Redesigning a minibinder for a ParB N-terminal domain-containing protein

Start with a tryptophan. It sits in a loop on the surface of our target, a ParB N-terminal domain-containing protein from Pseudomonadota, with several lysines and arginines nearby. What should a small helical protein place against a broad aromatic side chain in basic surroundings? And what does it need further along, where the surface turns greasy? Keep both questions in mind.

The target chain reads: MTKILTNYSILKLPVSQLRPSEKINVEAARMLAKTIAEKGKWIQPILVENRHRVIMDGHHRHFCATLLGLSFIPCVLLSYGDPNLDVTYWSDSAPVAVDQIIQAGLSGELMKLKTTRHRLQVPLPTCSVDLDDLR

The binder, a 92-residue minibinder, begins as: MELEEFIKIILKAFGVKDVKDQENLYYYLRNYEDKFYKFLKENVKDEEKFEFLLALFDIVEYALQYLADQGQPVKSYEEFLEFVEKLFKEAQ

Here is the predicted structure of the unmutated complex.
Amino acid sequence: MTKILTNYSILKLPVSQLRPSEKINVEAARMLAKTIAEKGKWIQPILVENRHRVIMDGHHRHFCATLLGLSFIPCVLLSYGDPNLDVTYWSDSAPVAVDQIIQAGLSGELMKLKTTRHRLQVPLPTCSVDLDDLR
Amino acid sequence: MELEEFIKIILKAFGVKDVKDQENLYYYLRNYEDKFYKFLKENVKDEEKFEFLLALFDIVEYALQYLADQGQPVKSYEEFLEFVEKLFKEAQ
């Protein structure tokens, strides 16, 4: 009998279909890309809103995929309203206006880095995908 | 920002002096993200440095999750510091 585990599936999605909602720090993304390349595996899927493919969490990893020349990223598709998904502002932990996130992704007018915090109340699913399988 | 300053900020933000639960180090650090954010916001006035330091924390969490998934969780506070230092130097 397994303990209560996430029921979330990991899907490989085209990098080009994913819409950032927040800015990233390019220098930090380069550091992360070197780490991912050294390990040769992608292990933390990013969280993506299921209707518009707006990135919830994993903006730096998304940029890393571009730096690494990857065509796909392991993702978990979620909907706002998922009872396991808690979304707050980093600054004051207040509930987030979801429309703000969606509009940032659709318009390309990105919010500041670390504006919103998307937290699953269950363990984040992991994977062990060779980078060659994401090219 | 220099690696030593970054490490000091992390140490102070965590308030961690004795990390013995190696299987849960990733989740332990994740539970302290709010304190780390608040500490940086209160002590780092340069917005670009603030954002950079927040982004570096993501790198640390990724690397720790990778090690845990390989069955090699970080076993101690000292190993955590060595790991963070290696990541920072590799990025130089």

The tryptophan is Trp90 of the target. Helix 3 of the binder faces it, helix 4 runs across the middle of the site, and helix 5 covers a hydrophobic edge around the target's Met31. Every structure and every outcome here is computed, not measured: a structure prediction model scores each interface, and the scores are compared. Each trial edits the best design so far, which we call the incumbent.

Problem: Tyr66, on helix 4 of the binder, packs against Lys39 and Ile43 of the target. For binding to the target, is the Tyr66Ala variant an upgrade or a downgrade?

Solution: Neither; a sideways move, by prediction. Ala66 still rests on Lys39 but no longer reaches Ile43. The large ring probably adds little net value here. The incumbent stays.

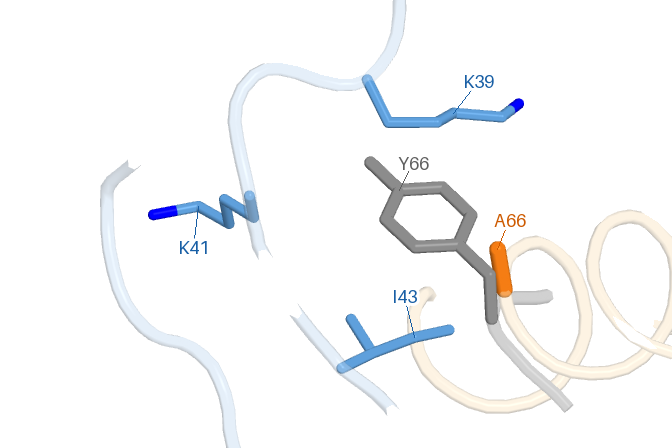
Tyr66Ala, with the old side chain in gray, the new one in orange and the target's Lys39, Lys41 and Ile43 in blue. Dashes in these pictures mark polar contacts in a single prediction; the discussion ignores those that don't recur across predictions.

Problem: Tyr37, on helix 3, packs on the target's Trp90 and Ser91. Say we engineer Tyr37Asn into the binder. Gain, loss, or no real change in binding?

Solution: A predicted loss. The model cannot place the variant reliably, so there are no new contacts to read. Asparagine is smaller and has no aromatic ring to set against Trp90, which is a likely reason. The incumbent stays.

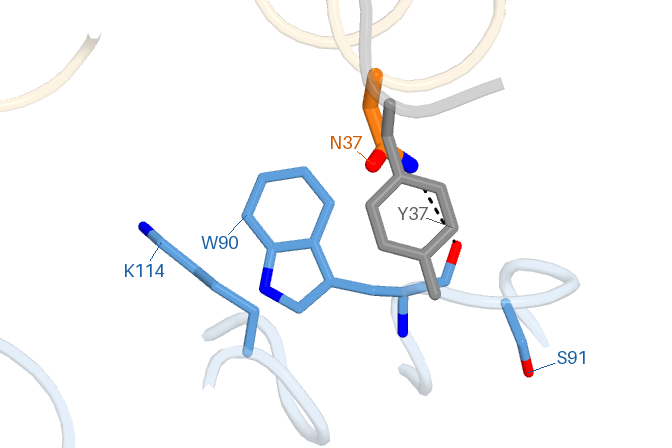
Tyr37Asn beside the target's Trp90, Ser91 and Lys114.

Problem: Now two edits at once, Tyr26Thr/Tyr62Ser. Tyr26, on helix 3, only grazes the target's Gln44. Tyr62, on helix 4, is far busier: it packs among Leu32, Ile36, Ile43, Gln44 and Arg61, and its side chain hydrogen-bonds to the backbone of Lys41. Does the pair hurt the binder's binding?

Solution: Yes, it is predicted to hurt. Again no trustworthy pose emerges. Serine is probably too small to replace the tyrosine at 62, though the trial cannot separate the two edits. The incumbent stays.

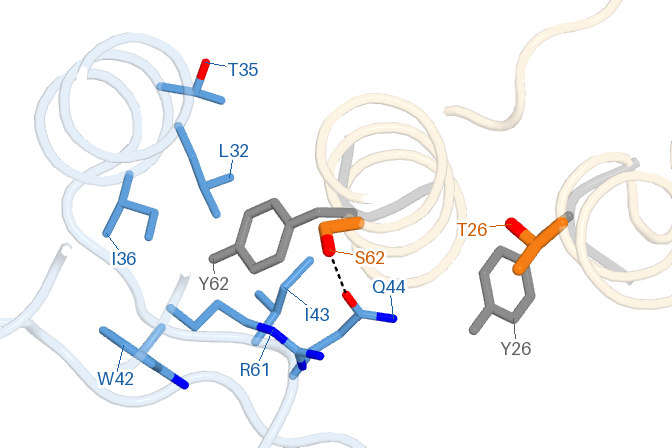
Tyr62Ser and Tyr26Thr, with the target's Leu32, Thr35, Ile36, Trp42, Ile43, Gln44 and Arg61.

Problem: Would a longer polar side chain do at the same place? The edit is Lys8Arg/Tyr62Gln. Lys8, on helix 1, has no steady contact with the target; Tyr62 has the contacts just described. Does this give the binder better affinity than the incumbent has?

Solution: No, poorer affinity is predicted, and the pose is once more unreliable. Glutamine is polar but has no ring to lay against the hydrophobic residues, a plausible cause. Lys8Arg keeps its positive charge, yet its share is not isolated. The incumbent stays.

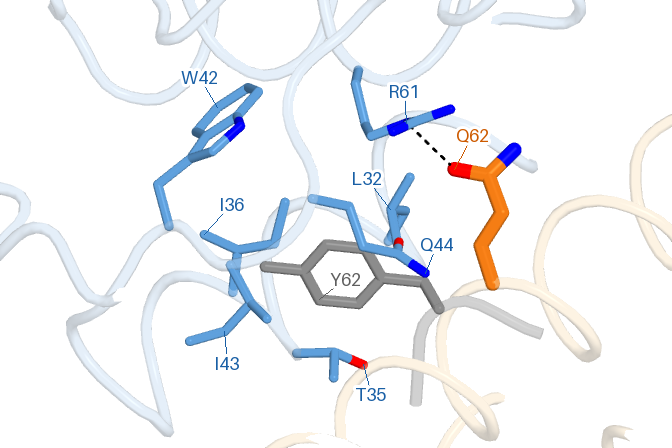
Tyr62Gln, with the target's Leu32, Thr35, Ile36, Trp42, Ile43, Gln44 and Arg61.

Problem: Move along helix 4. Glu48 just brushes the target's Asn25, and Ala55 packs on His60. How is binding affected by Glu48Tyr/Ala55Lys?

Solution: Negatively, and the predicted drop is large. No dependable pose is left to inspect. Lysine is much longer than alanine and may not fit at 55, but the new tyrosine at 48 could share the blame. The incumbent stays.

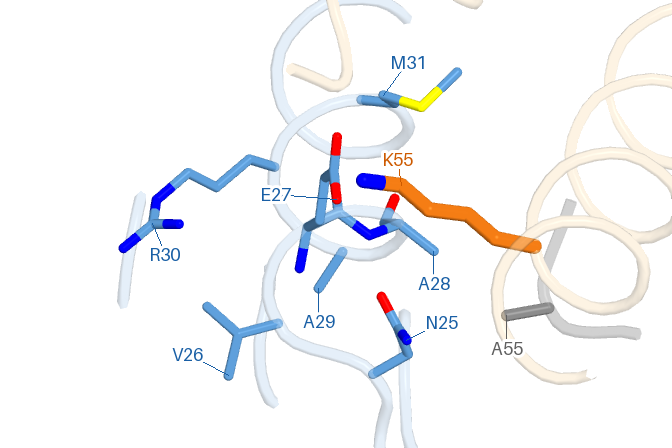
Ala55Lys laid onto the earlier design's pose, near the target's Asn25, Val26, Glu27, Ala28, Ala29, Arg30 and Met31.

Problem: Ile59, on helix 4, packs on the target's Ala28, Met31 and Leu32. The edit Ile59Val trims it slightly. After this, is binding to the target going down?

Solution: No, it goes up instead, according to the prediction. Val59 packs on the same three residues, so the contact list does not explain the gain. A slimmer side chain may simply fit a little better. Ile59Val is carried forward in the new incumbent.

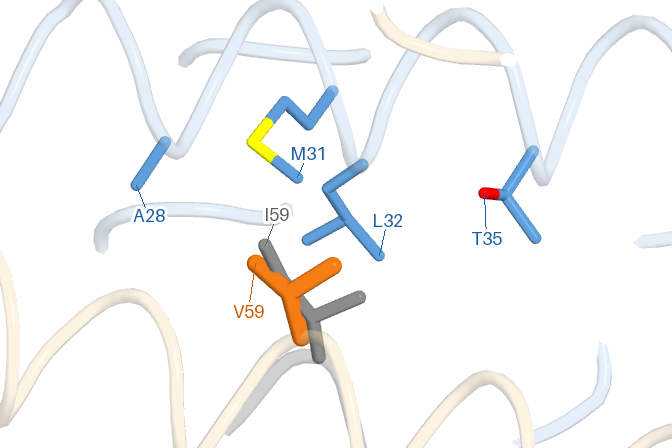
Ile59Val against the target's Ala28, Met31, Leu32 and Thr35.

Problem: Leu87, on helix 5, lightly touches the target's Met31 and Thr35. Is the Leu87Met variant an upgrade or a downgrade?

Solution: Neither, the model predicts. Met87 grazes only Thr35. Nearby, Tyr62 picks up Thr35 and a side-chain hydrogen bond to the backbone of Lys41, but loses Arg61. One hydrophobic side chain has replaced another of similar size, so a small effect is reasonable. The incumbent stays.

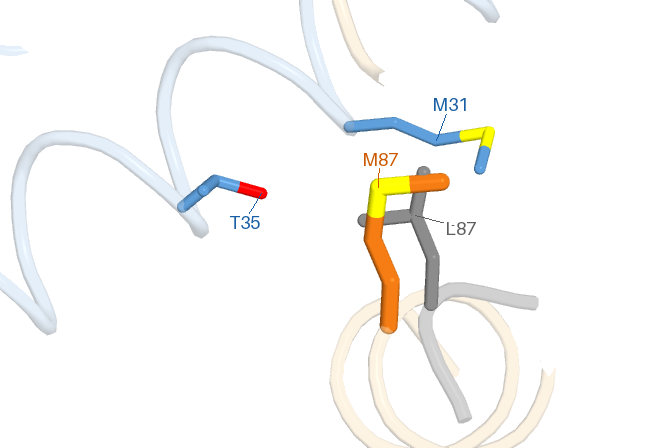
Leu87Met near the target's Met31 and Thr35.

Problem: Glu90, also on helix 5, makes a hydrogen bond to the target's Lys34 through its own backbone. Its acidic side chain, however, lies close to Glu38 of the target, like charge facing like. Suppose we make Glu90Ser. Gain, loss, or no real change?

Solution: No real change is predicted. Ser90 keeps the backbone hydrogen bond, and the clash of charges is gone. Perhaps removing a mild repulsion is worth little when no attraction takes its place. The incumbent stays.

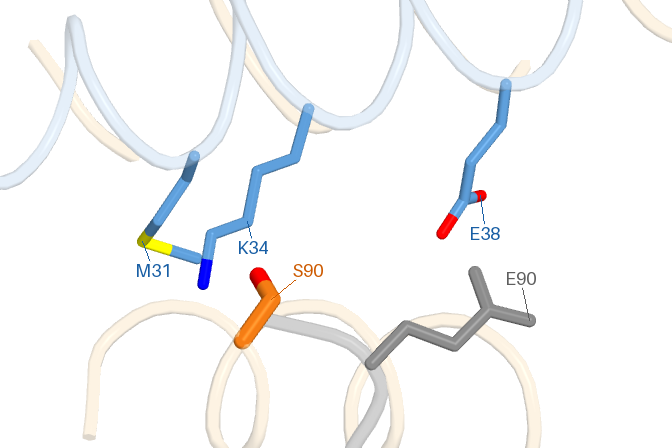
Glu90Ser near the target's Met31, Lys34 and Glu38.

Problem: Return to the two tyrosines with Tyr37Ser/Tyr62Phe. Tyr37 packs on the target's Trp90 and Ser91. Tyr62 still sits among Leu32, Ile36, Ile43, Gln44 and Arg61, and its side chain now hydrogen-bonds to the backbone of Ile43. Does the pair hurt binding?

Solution: Yes, and badly, by prediction. The pose cannot be trusted. Serine gives up the ring at 37, while phenylalanine keeps the ring at 62 but lacks the hydroxyl; either loss could matter, and the trial does not divide them. The incumbent stays.

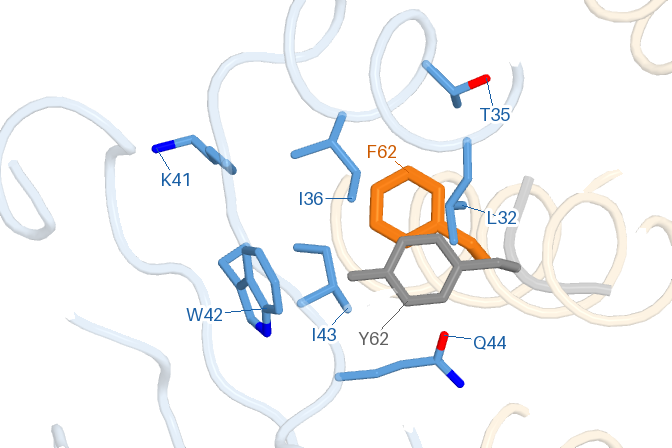
Tyr62Phe, with the target's Leu32, Thr35, Ile36, Lys41, Trp42, Ile43 and Gln44.

Problem: Asp69, near the end of helix 4, barely meets the target's Ile43. Does Asp69Phe give better affinity than the incumbent has?

Solution: No, about equal affinity is predicted. Phe69 does pack on Ile43 and Ser128, so the larger side chain finds more to touch. That extra contact seems to buy little overall. The incumbent stays.

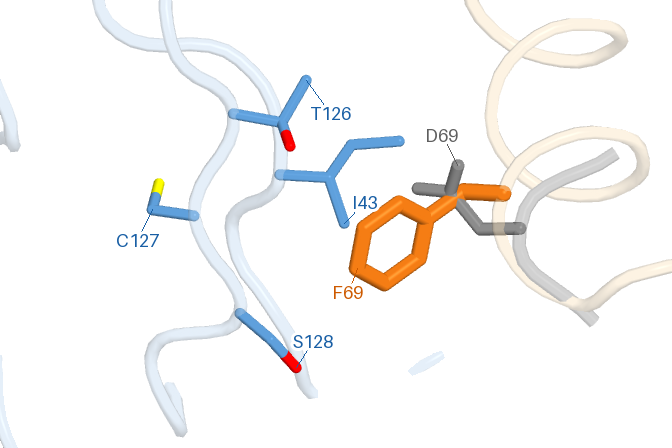
Asp69Phe near the target's Ile43, Thr126, Cys127 and Ser128.

Problem: The next edit is Arg30Gln/Glu51Pro. Arg30, on helix 3, has no steady contact in the incumbent, and Glu51, on helix 4, packs on the target's Leu113. How is binding affected?

Solution: It isn't, really, as far as the model can tell, although the pose shifts. Gln30 grazes Arg119, and Pro51 packs on Leu113 and Lys114. Tyr37 gains a side-chain hydrogen bond to the backbone of Trp90, while Glu47 loses its salt bridge with Lys112. Gains and losses appear to cancel. The incumbent stays.

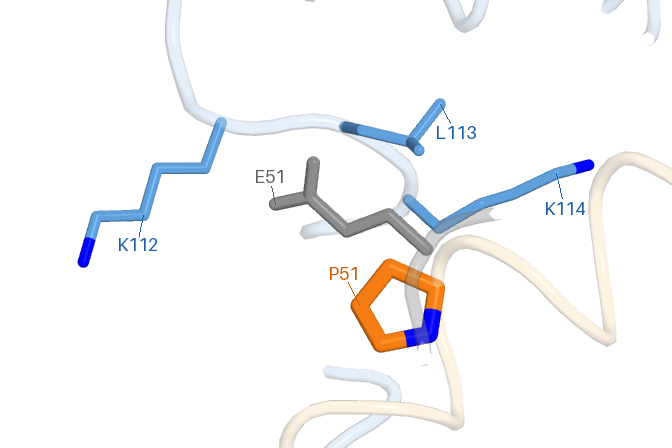
Glu51Pro beside the target's Lys112, Leu113 and Lys114.

Problem: Consider Phe52Leu/Glu90Lys. Phe52, on helix 4, packs on the target's Asn25 and Glu27. Glu90 still holds Lys34 through its backbone and still faces Glu38 with the same charge. Is binding going down after this?

Solution: No, it is predicted to go up. Leu52 keeps both of the old contacts. Lys90 packs on Glu38 and forms a salt bridge with it, so opposite charges now meet, a likely contribution to the gain. But Arg30 also settles against Arg119 and the backbone of Leu120, and the two edits were not tested apart. Both are carried forward.

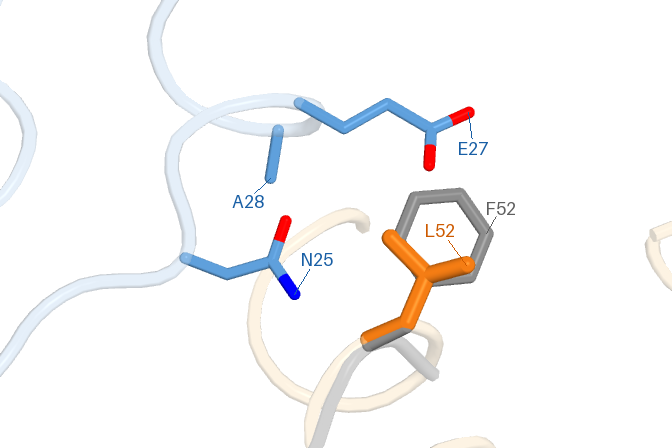
Phe52Leu near the target's Asn25, Glu27 and Ala28.

Problem: Ala55 packs on the target's His60. What if even its methyl group goes? Is Ala55Gly an upgrade or a downgrade?

Solution: Neither; the prediction is level. Gly55 only skims Ala28 and His60, while Leu52 gains Ala28 and Leu54 gains Leu113. So little side chain is removed that a small effect seems natural. The incumbent stays.

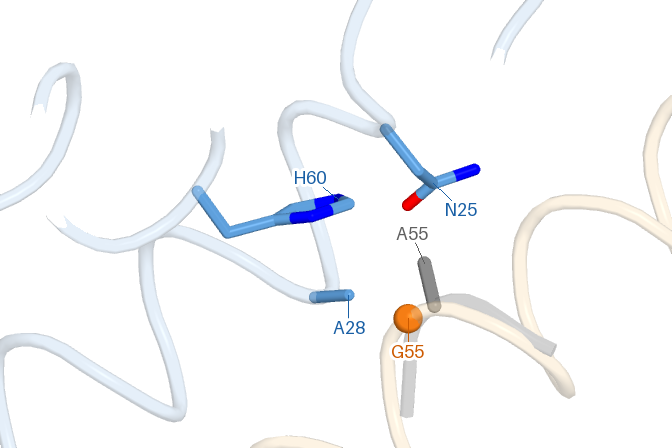
Ala55Gly near the target's Asn25, Ala28 and His60.

Problem: Glu33, on helix 3, packs on the target's Trp90 and forms a salt bridge with Lys114. Leu56, on helix 4, packs on Ala28 and Met31. Say we engineer Glu33Val/Leu56Ile. Gain, loss, or no real change?

Solution: A loss, the model predicts. Val33 still packs on Trp90 but has no charge to offer Lys114, which may be part of the cost. Ile56 keeps Met31 and lets go of Ala28, so it may share the fault. The incumbent stays.

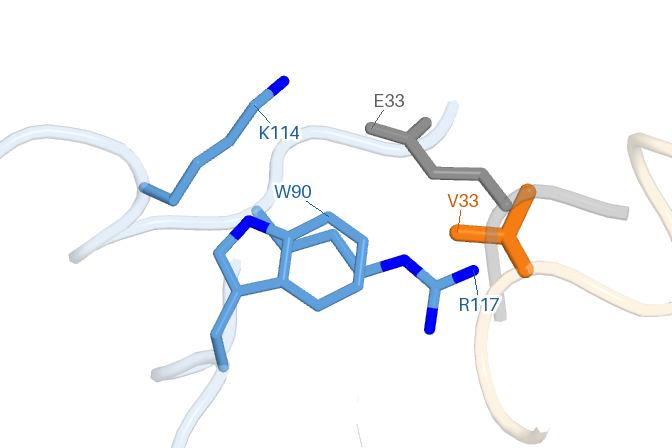
Glu33Val beside the target's Trp90, Lys114 and Arg117.

Problem: Take Ala55Arg/Phe88Ile. Ala55 packs on the target's His60, and Phe88, on helix 5, packs on Met31. Does this pair hurt binding?

Solution: Yes, severely, by prediction, and no reliable pose remains. Arginine is long and charged where a small side chain sat, a probable problem, though the loss of the ring at 88 is not ruled out. The incumbent stays.

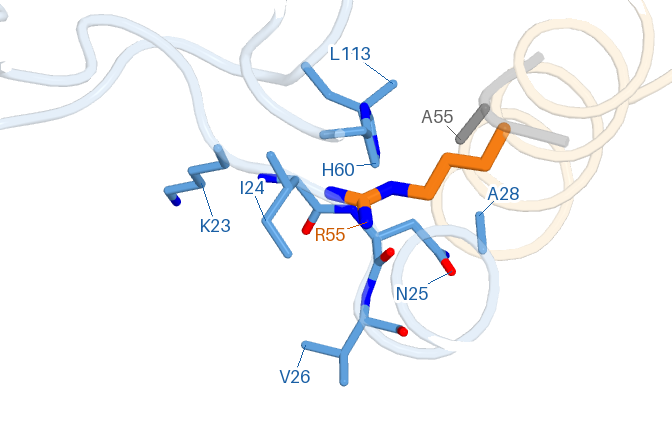
Ala55Arg laid onto the earlier design's pose, near the target's Lys23, Ile24, Asn25, Val26, Ala28, His60 and Leu113.

Problem: In the present incumbent, Tyr26 packs on the target's Val122, Pro123 and Leu124, and its side chain hydrogen-bonds to the backbone of Val122. Glu47, on helix 4, has a salt bridge with Lys112. Does Tyr26Leu/Glu47Val improve affinity?

Solution: No, poorer affinity is predicted. Neither new side chain holds a steady contact, and Arg30 loses its hold on Arg119 and Leu120 as well. Valine cannot pair with a lysine, and leucine has no hydroxyl to hydrogen-bond, so either edit may contribute. The incumbent stays.

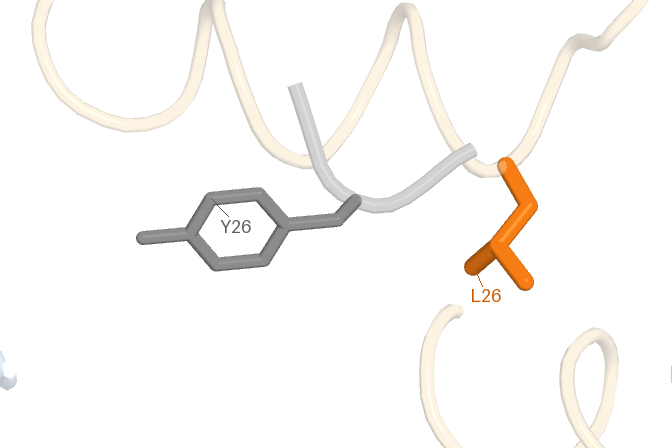
Tyr26Leu, with the old binder laid onto the new pose and no target residue close enough to be drawn.

Problem: Leu56 packs on the target's Ala28 and Met31. Asp58, also on helix 4, hydrogen-bonds to His60 and forms a salt bridge with Lys114. How is binding affected by Leu56Ser/Asp58Trp?

Solution: Negatively, with a large predicted drop. Ser56 hardly meets Met31, and Trp58 packs on His60 and Lys114 without the salt bridge. A small polar group is a poor match for a hydrophobic patch, which may explain some of it; the tryptophan's share is unknown. The incumbent stays.

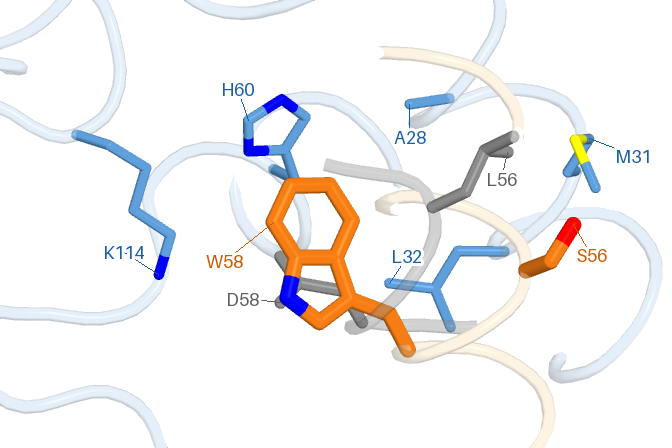
Asp58Trp and Leu56Ser near the target's Ala28, Met31, Leu32, His60 and Lys114.

Problem: Try something smaller at 58, with Asp58Ser/Asp69Glu. Asp58 has the bonds to His60 and Lys114 just described, and Asp69 only brushes Ile43. Is binding going down?

Solution: No, it is predicted to go up, even though a salt bridge is given up. Ser58 hydrogen-bonds to Lys114, and Glu69 grazes Ile43 and Thr126. Elsewhere Glu47 packs on Lys112 and Ala55 on Asn25, while Arg30 loses Arg119 and Leu120. These mixed changes do not clearly explain the gain, nor say which edit brings it. Both are carried forward.

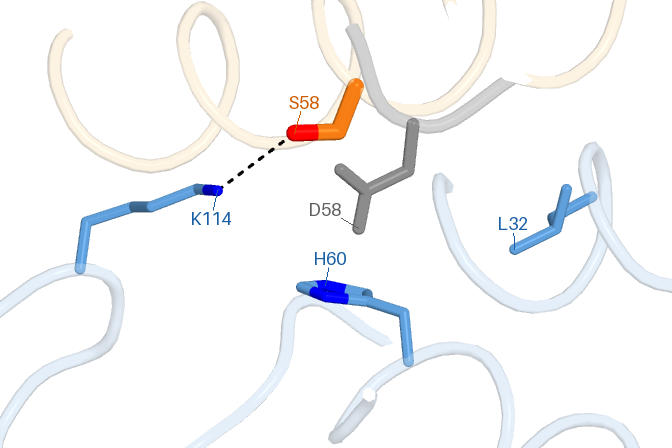
Asp58Ser near the target's Leu32, His60 and Lys114.

Problem: Leu52 now only grazes the target's Asn25, and Glu69 grazes Ile43 and Thr126. Is the Leu52Lys/Glu69Ala variant an upgrade or a downgrade?

Solution: A downgrade, by prediction. Lys52 does form a salt bridge with Glu27, yet the design fares worse. Ala69 keeps only a light touch on Ile43, and Glu47 no longer packs on Lys112. The new charge pair evidently does not make up for whatever is lost, and the contacts do not settle what that is. The incumbent stays.

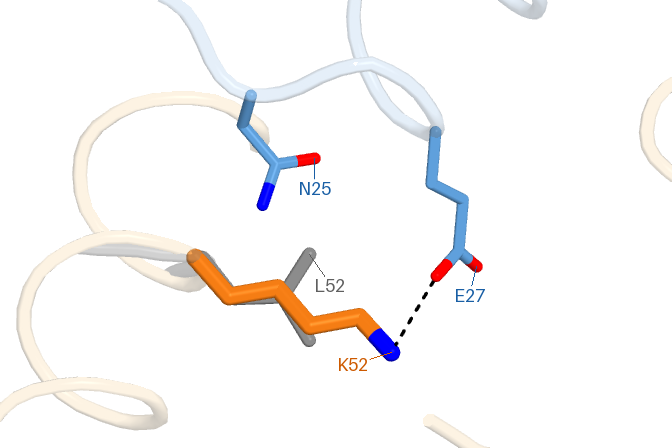
Leu52Lys near the target's Asn25 and Glu27.

The overall best is therefore the starting design with Ile59Val, Phe52Leu, Glu90Lys, Asp58Ser and Asp69Glu, predicted to be far better than the start: MELEEFIKIILKAFGVKDVKDQENLYYYLRNYEDKFYKFLKENVKDEEKFELLLALFSVVEYALQYLAEQGQPVKSYEEFLEFVEKLFKKAQ

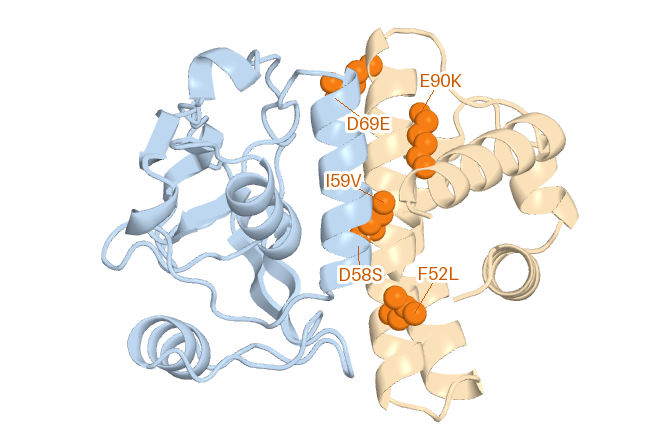
The whole final complex, target in pale blue and binder in pale orange, with the side chains that differ from the start as orange spheres.

So what does this target want from a binder? The predictions favor an aromatic side chain at 37, against Trp90: asparagine alone loses there, and serine loses in a pair. They favor tyrosine at 62, where serine, glutamine and phenylalanine all sit in losing pairs. Along the hydrophobic strip of Ala28, Met31 and Leu32, they favor valine at 59 and leucine at 56, though the evidence at 56 comes only from pairs.

Charge should answer charge. Acids at 33 and 47 suit the target's basic residues, with the caution that their replacements were tested only alongside other edits. Asp34 pairs with Arg117 but was never varied. Lysine at 90 suits Glu38; serine there is merely neutral, and the lysine arrived together with Phe52Leu.

Keep 55 small. Alanine and glycine are level, while both pairs carrying a long, basic side chain there do very badly. At 58, serine belongs to a winning pair and tryptophan to a losing one. Positions 66 and 87 look forgiving of the single edits tried. And the trials with Phe69 and Lys52 offer a last caution: a new contact, even a salt bridge, is not by itself a predicted gain.